Target, a bacterial HTH arsR-type domain-containing protein: MIYFNSGDQLLKFFEALSNPQRLKIIAVLSEGKQYVSQLARELNMSRPLLYLHLQKLEEANLVSSDMEILESGKAAKYYMLNSFNYEINEELIFKLASTLTMKKKN

Starting nanobody (VHH), numbered sequentially along the chain: EVQLVESGGGLVQAGGSLRLFCAASGFTVSSYDMAWLRQAPGKRREWVALILSNGLTTYADSVKDRFTISRDNAKNTVSLQMNSLKPEDTAIYFCARDVDDQFDLWGQGTQVTVSS

Folding the sequences together gives this model.
Amino acid sequence: MIYFNSGDQLLKFFEALSNPQRLKIIAVLSEGKQYVSQLARELNMSRPLLYLHLQKLEEANLVSSDMEILESGKAAKYYMLNSFNYEINEELIFKLASTLTMKKKN
Amino acid sequence: EVQLVESGGGLVQAGGSLRLFCAASGFTVSSYDMAWLRQAPGKRREWVALILSNGLTTYADSVKDRFTISRDNAKNTVSLQMNSLKPEDTAIYFCARDVDDQFDLWGQGTQVTVSS
Repeated sequence: MIYFNSGDQLLKFFEALSNPQRLKIIAVLSEGKQYVSQLARELNMSRPLLYLHLQKLEEANLVSSDMEILESGKAAKYYMLNSFNYEINEELIFKLASTLTMKKKN
Repeated sequence: EVQLVESGGGLVQAGGSLRLFCAASGFTVSSYDMAWLRQAPGKRREWVALILSNGLTTYADSVKDRFTISRDNAKNTVSLQMNSLKPEDTAIYFCARDVDDQFDLWGQGTQVTVSS
């Protein structure tokens, strides 16, 4: 379960969500784990671009990756959504704002 | 015949650095997505770094900003520079060829041990 310990974590969460392609990735992953090739086909997106988005989502702890053995016997990597359900309001922002730092990472 | 051979593993103190090498024969590394994976004792194998055929690199979050994957097309090799090593980086490291998210060719692995 993702939760916020700092304003910087909250900011990274918003930055990860502030992109229509990343919202679509989350929507697809909300229905189950996916291989990158499946995501790319479903979203009509190149694999390189998809990996950049997945990296942004992973940095915000919104997705995770793992490996599994397929029925063919081959190892395959996949991504899955880290489930989240947060109430975003002015009280949360007030509580976490004092922990914000200057950042230049995006 | 196609083959991947890893080298460069060893024992290193926490905070130290190592560079791993992967030599490919029987195919051109620049034509494929190539990966480094690792497996710690008692754990499942996990991917750590990927370099796509077009040169784009991506990393597992646990190694981001500490590890760098690179490719030398003239030598047909892939490398993994590992900096700021931690005891949890201790594992056998494998070079692999990635075809549509499946690793269809593996090396034998090289052991990396990070002591505290």

All structures and outcomes here were predicted by computer, and no binding was measured.

The first variant was Thr58Val in the nanobody's CDR2, where threonine lay against the target's Tyr51. It scored above the starting design and became the template for further changes. Valine kept that contact and also reached the target's Gln55. It is nearly the same shape as threonine, with a methyl in place of the hydroxyl, which probably suited the neighbouring aromatic ring.

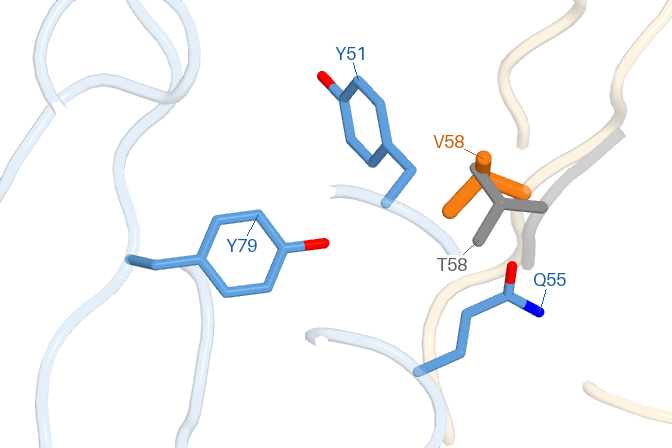
Thr58Val, with the old side chain in gray, the new one in orange, and target residues Tyr51, Gln55 and Tyr79 in blue. Throughout, dashed lines are the polar contacts of just the one model drawn; the text goes by what most predictions agree on, which may be fewer bonds.

Leu56Ile altered a nearby CDR2 residue that touched the target's Pro48 and Leu52. The predicted effect was negative, so leucine stayed. Isoleucine met the same partners, leaving the loss unexplained by the contacts, though branching closer to the backbone may have fitted this helical surface less well.

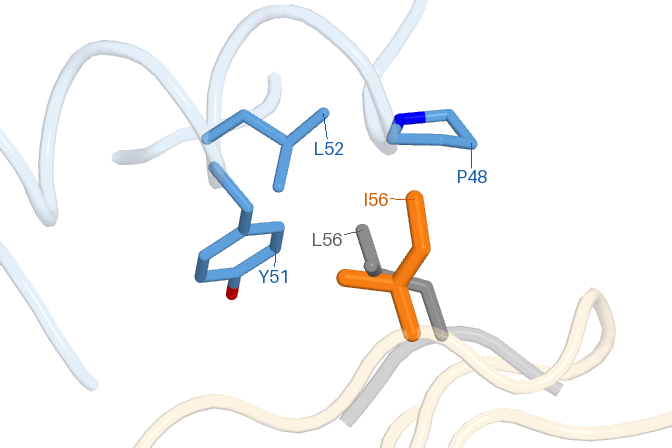
Leu56Ile beside target residues Pro48, Tyr51 and Leu52.

Val58Asp put a charge where the template's valine met the target's Tyr51 and Gln55. This variant ranked far lower and was dropped. The nanobody could no longer be placed reliably on the target, so there were no new contacts to read. A likely cause was the cost of stripping water from a short carboxylate against a tyrosine ring.

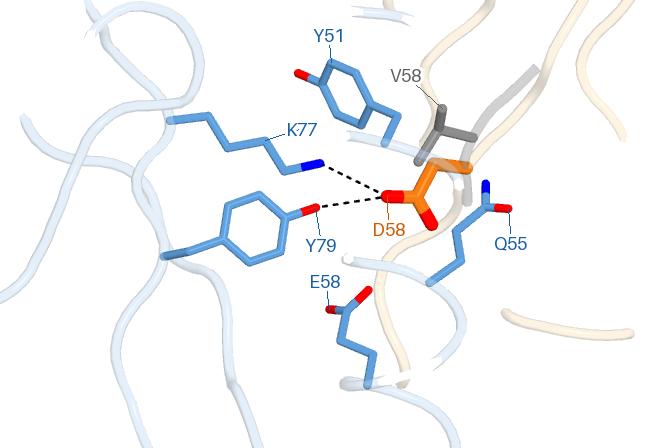
Val58Asp with target residues Tyr51, Gln55, Glu58, Lys77 and Tyr79.

In CDR3, Phe103Gln replaced a residue that rested on the target's Met67, Ala75 and Lys77 and made a backbone-to-backbone hydrogen bond with Ala75. The change was predicted to weaken binding greatly, and phenylalanine was kept. No dependable complex emerged. Glutamine has the same backbone groups to offer, so the missing hydrophobic ring was the more likely problem.

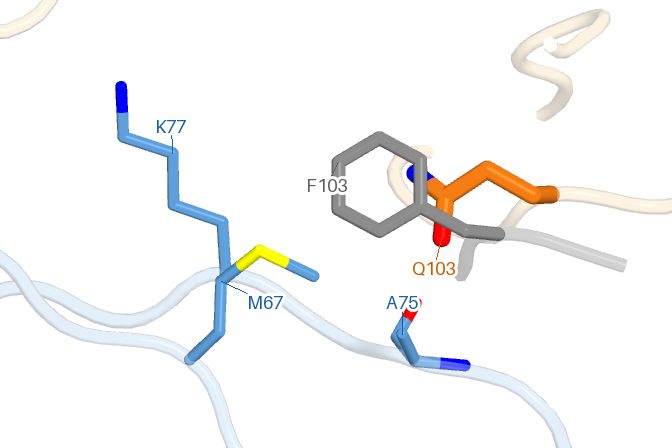
Phe103Gln near the target's Met67, Ala75 and Lys77.

Asp101Asn changed a CDR3 residue in contact with the target's Tyr35, Val36 and Ser37. The aspartate hydrogen-bonded to the backbone of Val36 and Ser37 and to the Ser37 side chain, formed a salt bridge with Arg47, and paired its backbone with that of Lys77. The variant scored far below the template and was discarded. Its binding mode was uncertain. Asparagine preserves size but loses the charge and turns an acceptor oxygen into a donor group, suggesting that this network depended on a carboxylate.

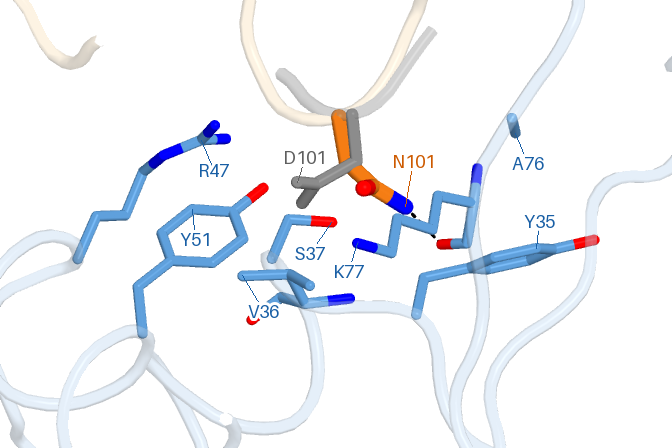
Asp101Asn among target residues including Tyr35, Val36, Ser37, Arg47 and Lys77.

Asp104Gln, also in CDR3, neutralized a side chain that lay against the target's Lys74. It ranked about level with the template, which remained unchanged. Glutamine only grazed Lys74, while the nanobody's framework Arg45 picked up a contact with the target's Met67. Either the Lys74 contact mattered little or the new one offset it.

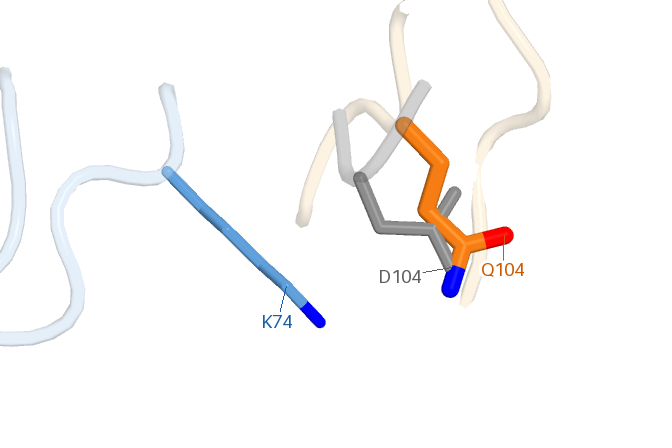
Asp104Gln next to the target's Lys74.

Phe103Asn placed a short amide where the nanobody's ring covered the target's Met67, Ala75 and Lys77. It underperformed in silico and was not kept. The predicted arrangement was too uncertain to interpret. As with glutamine, a polar side chain probably could not replace the broad nonpolar surface that phenylalanine presented to these strands.

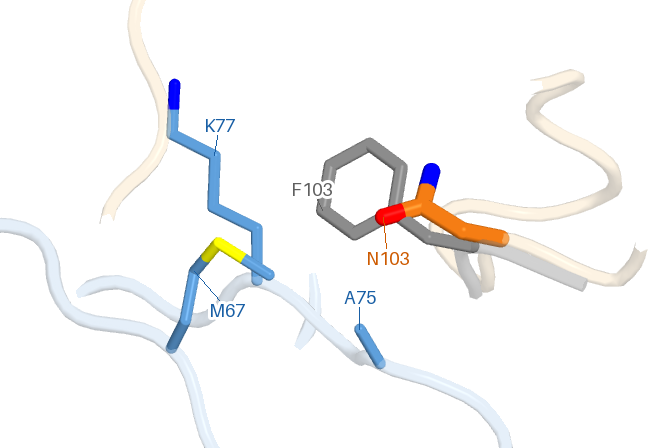
Phe103Asn with target residues Met67, Ala75 and Lys77.

Asp101Tyr swapped in an aromatic ring for the aspartate that bonded to the target's Val36, Ser37, Arg47 and Lys77. The predicted effect was strongly negative, and aspartate stayed. No trustworthy placement was found. Bulk may have contributed, but the similarly large drop with asparagine pointed to the lost carboxylate as the shared cause.

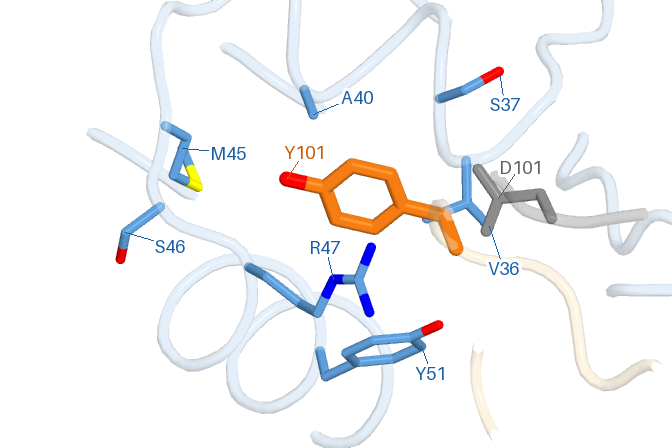
Asp101Tyr amid target residues including Val36, Ser37, Arg47 and Tyr51.

Back in CDR2, Leu52Tyr enlarged the nanobody residue sitting against the target's Pro48 and Tyr51. This variant ranked far lower, so the template kept leucine. The complex was not modelled with confidence. Tyrosine may have been too long and rigid for the space, or its hydroxyl may have lacked a partner.

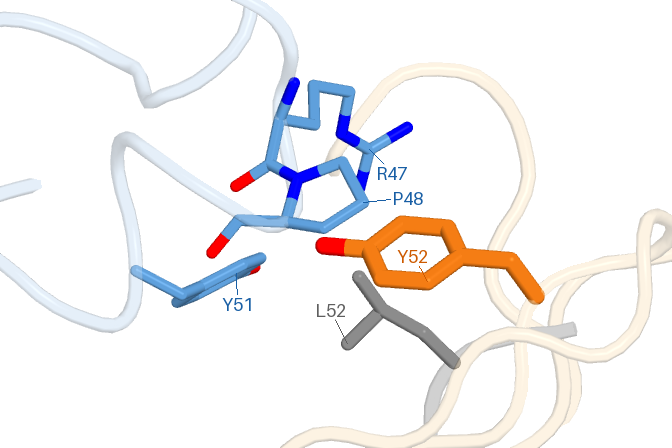
The nanobody's Leu52Tyr beside the target's Arg47, Pro48 and Tyr51.

Val58His introduced a polar ring where valine touched the target's Tyr51 and Gln55. It scored below the template and was set aside. Histidine actually retained those contacts, reached the target's Leu54, and hydrogen-bonded to its Glu58 and Tyr79, so the contacts alone did not explain the result. Perhaps the new bonds failed to repay the cost of burying a larger, polar group.

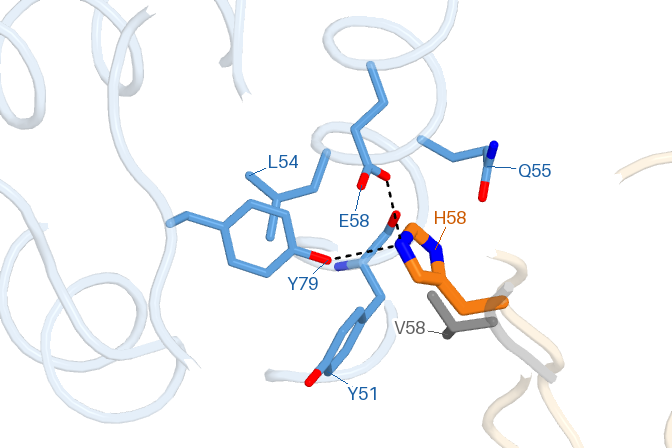
Val58His with target residues Tyr51, Leu54, Gln55, Glu58 and Tyr79.

Leu56Phe brought an aromatic side chain to the CDR2 position facing the target's Pro48 and Leu52. The change was predicted to strengthen binding, and it joined Val58 in the template. Phenylalanine held on to those neighbours and, in this model, also touched the target's Tyr51. A flat ring often sits well against proline, and it plausibly covered this patch better than leucine or isoleucine.

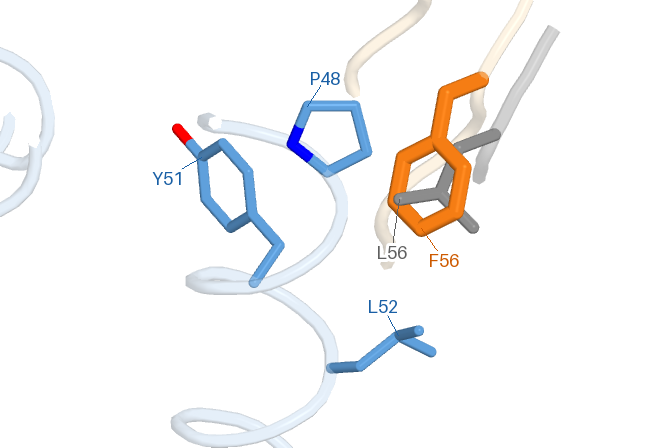
Leu56Phe near the target's Pro48, Tyr51 and Leu52.

In CDR1, Asp33Leu replaced an aspartate that formed a salt bridge with the target's Arg47. The variant underperformed by a wide margin in silico and was rejected. It gave no reliable binding geometry. Leucine cannot pair with arginine's positive charge, so losing that interaction was the simplest explanation.

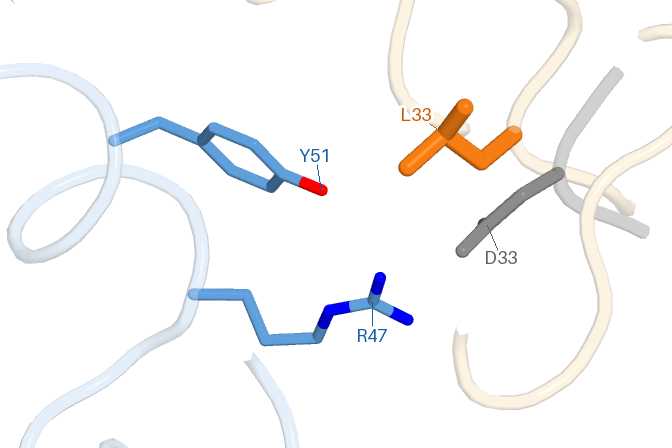
Asp33Leu beside target residues Arg47 and Tyr51.

Asp98Glu lengthened a CDR3 acid that, in the current template, only brushed the target's Arg47 and Lys77. It ranked higher and was carried forward. Glutamate formed a salt bridge with Lys77, presumably because the extra methylene brought the charges closer together.

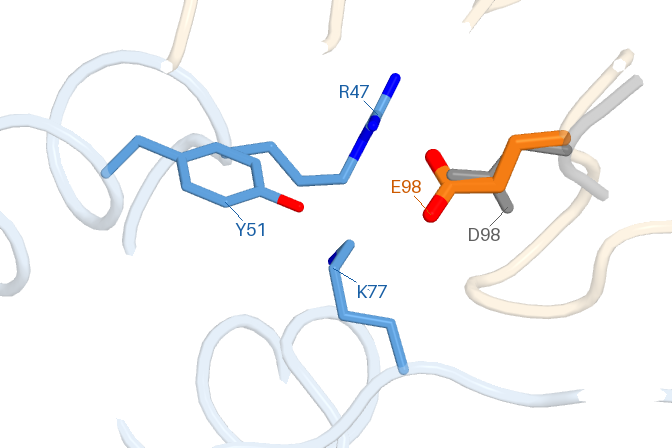
Asp98Glu with the target's Arg47, Tyr51 and Lys77.

Gln102Ile made a CDR3 side chain nonpolar where it leaned on the target's Leu70. This variant outperformed the template in silico and took its place. Isoleucine touched the target's Lys74 and Ala76 as well as Leu70, although the nanobody's Asp101 lost some packing against the target's Ser37. A hydrophobic residue probably matched a surface made of leucine, alanine and the carbon chain of lysine better than an amide did.

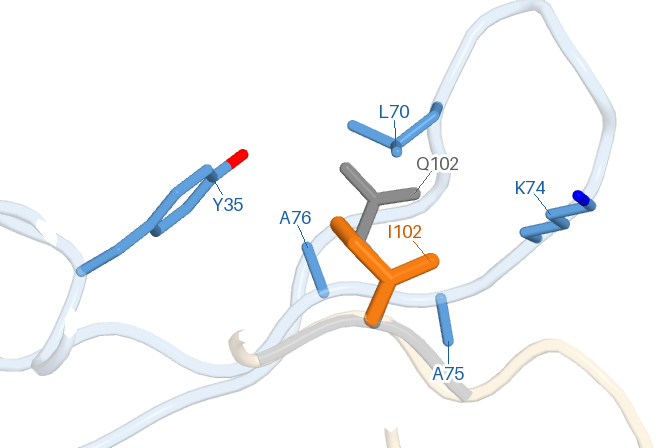
Gln102Ile among target residues Tyr35, Leu70, Lys74, Ala75 and Ala76.

Phe56Leu restored the original CDR2 residue where phenylalanine now contacted only the target's Pro48 and Leu52. The predicted effect was negative, and phenylalanine remained. Leucine touched the same residues. Elsewhere in the nanobody, Val58 regained the target's Gln55 and Asp101 regained its salt bridge to Arg47, while Asp100 lost contact with Ser37. These mixed shifts gave no clear explanation, but the ring was again preferred, this time without a contact to the target's Tyr51.

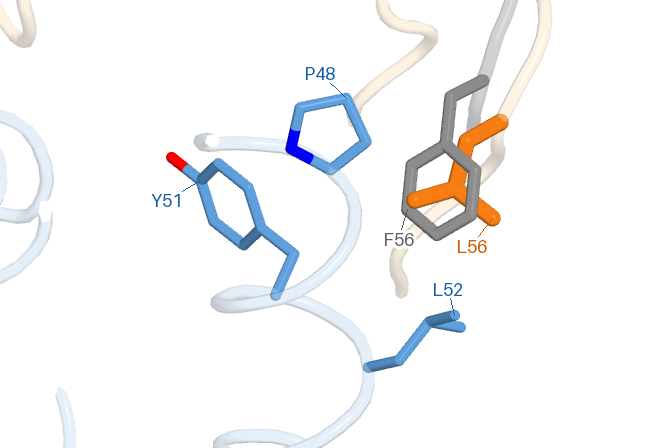
Phe56Leu next to target residues Pro48, Tyr51 and Leu52.

Glu98Asp shortened the CDR3 glutamate, which by then formed salt bridges with the target's Arg47 and Lys77. It scored about the same as the template, so glutamate was left in place. Aspartate still paired with Lys77, and the nanobody's Ile102 gained a contact with the target's Tyr35. With Ile102 present, either acid apparently reached the lysine, so glutamate's earlier advantage seemed to depend on the surrounding loop.

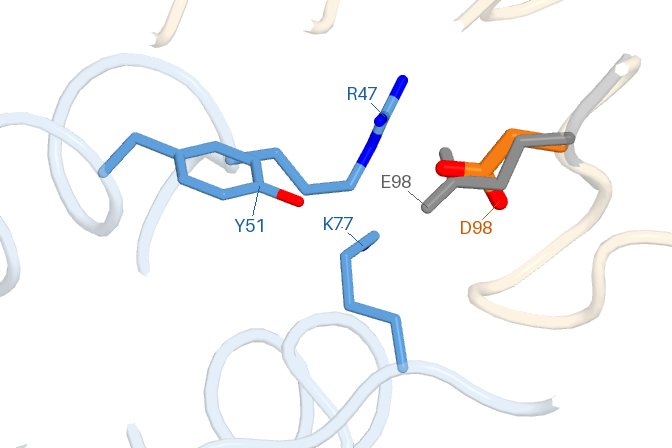
Glu98Asp near the target's Arg47, Tyr51 and Lys77.

The best design combined Thr58Val, Leu56Phe, Asp98Glu and Gln102Ile. It ranked far higher than the starting nanobody, and its interface was predicted with moderate confidence.

Final sequence: EVQLVESGGGLVQAGGSLRLFCAASGFTVSSYDMAWLRQAPGKRREWVALILSNGFTVYADSVKDRFTISRDNAKNTVSLQMNSLKPEDTAIYFCAREVDDIFDLWGQGTQVTVSS

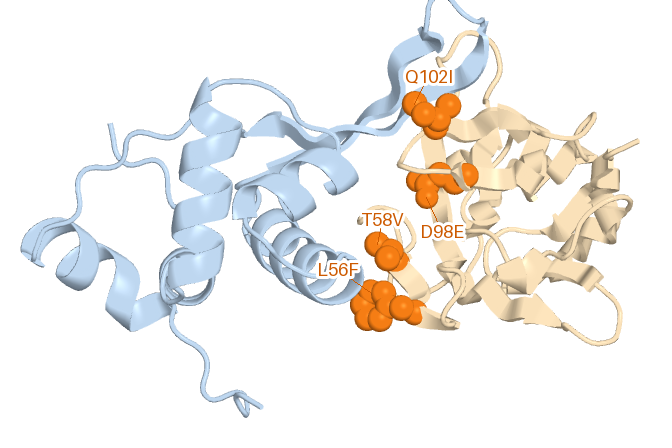
The whole final complex, with the target in pale blue, the nanobody in pale orange, and side chains that differ from the start as orange spheres.

Overall, the predictions favored a binder that brought acids to the target's Arg47 and Lys77 and nonpolar side chains to the patches on either side. The nanobody's Asp33 paired with Arg47, and position 98 accepted either glutamate or aspartate in the final background. Asp101 hydrogen-bonded to the target's Val36 and Ser37, with its salt bridge going to Lys77 in the final model, and even asparagine was a poor substitute.

Against the target helix bearing Pro48, Tyr51 and Leu52, the preferred CDR2 residues were leucine at 52, phenylalanine at 56 and a small, nonpolar valine at 58. Against the target strands bearing Met67, Leu70 and Lys74 to Lys77, they were Ile102 and Phe103 in CDR3, while position 104 tolerated losing its charge. Framework residues such as Leu37, Arg44 and Trp47 also made contact but were never varied.

The changes to avoid, by these predictions, were removing the binder's acid at 33 or 101, or placing an amide at 103, aspartate or histidine at 58, tyrosine at 52, or isoleucine at 56.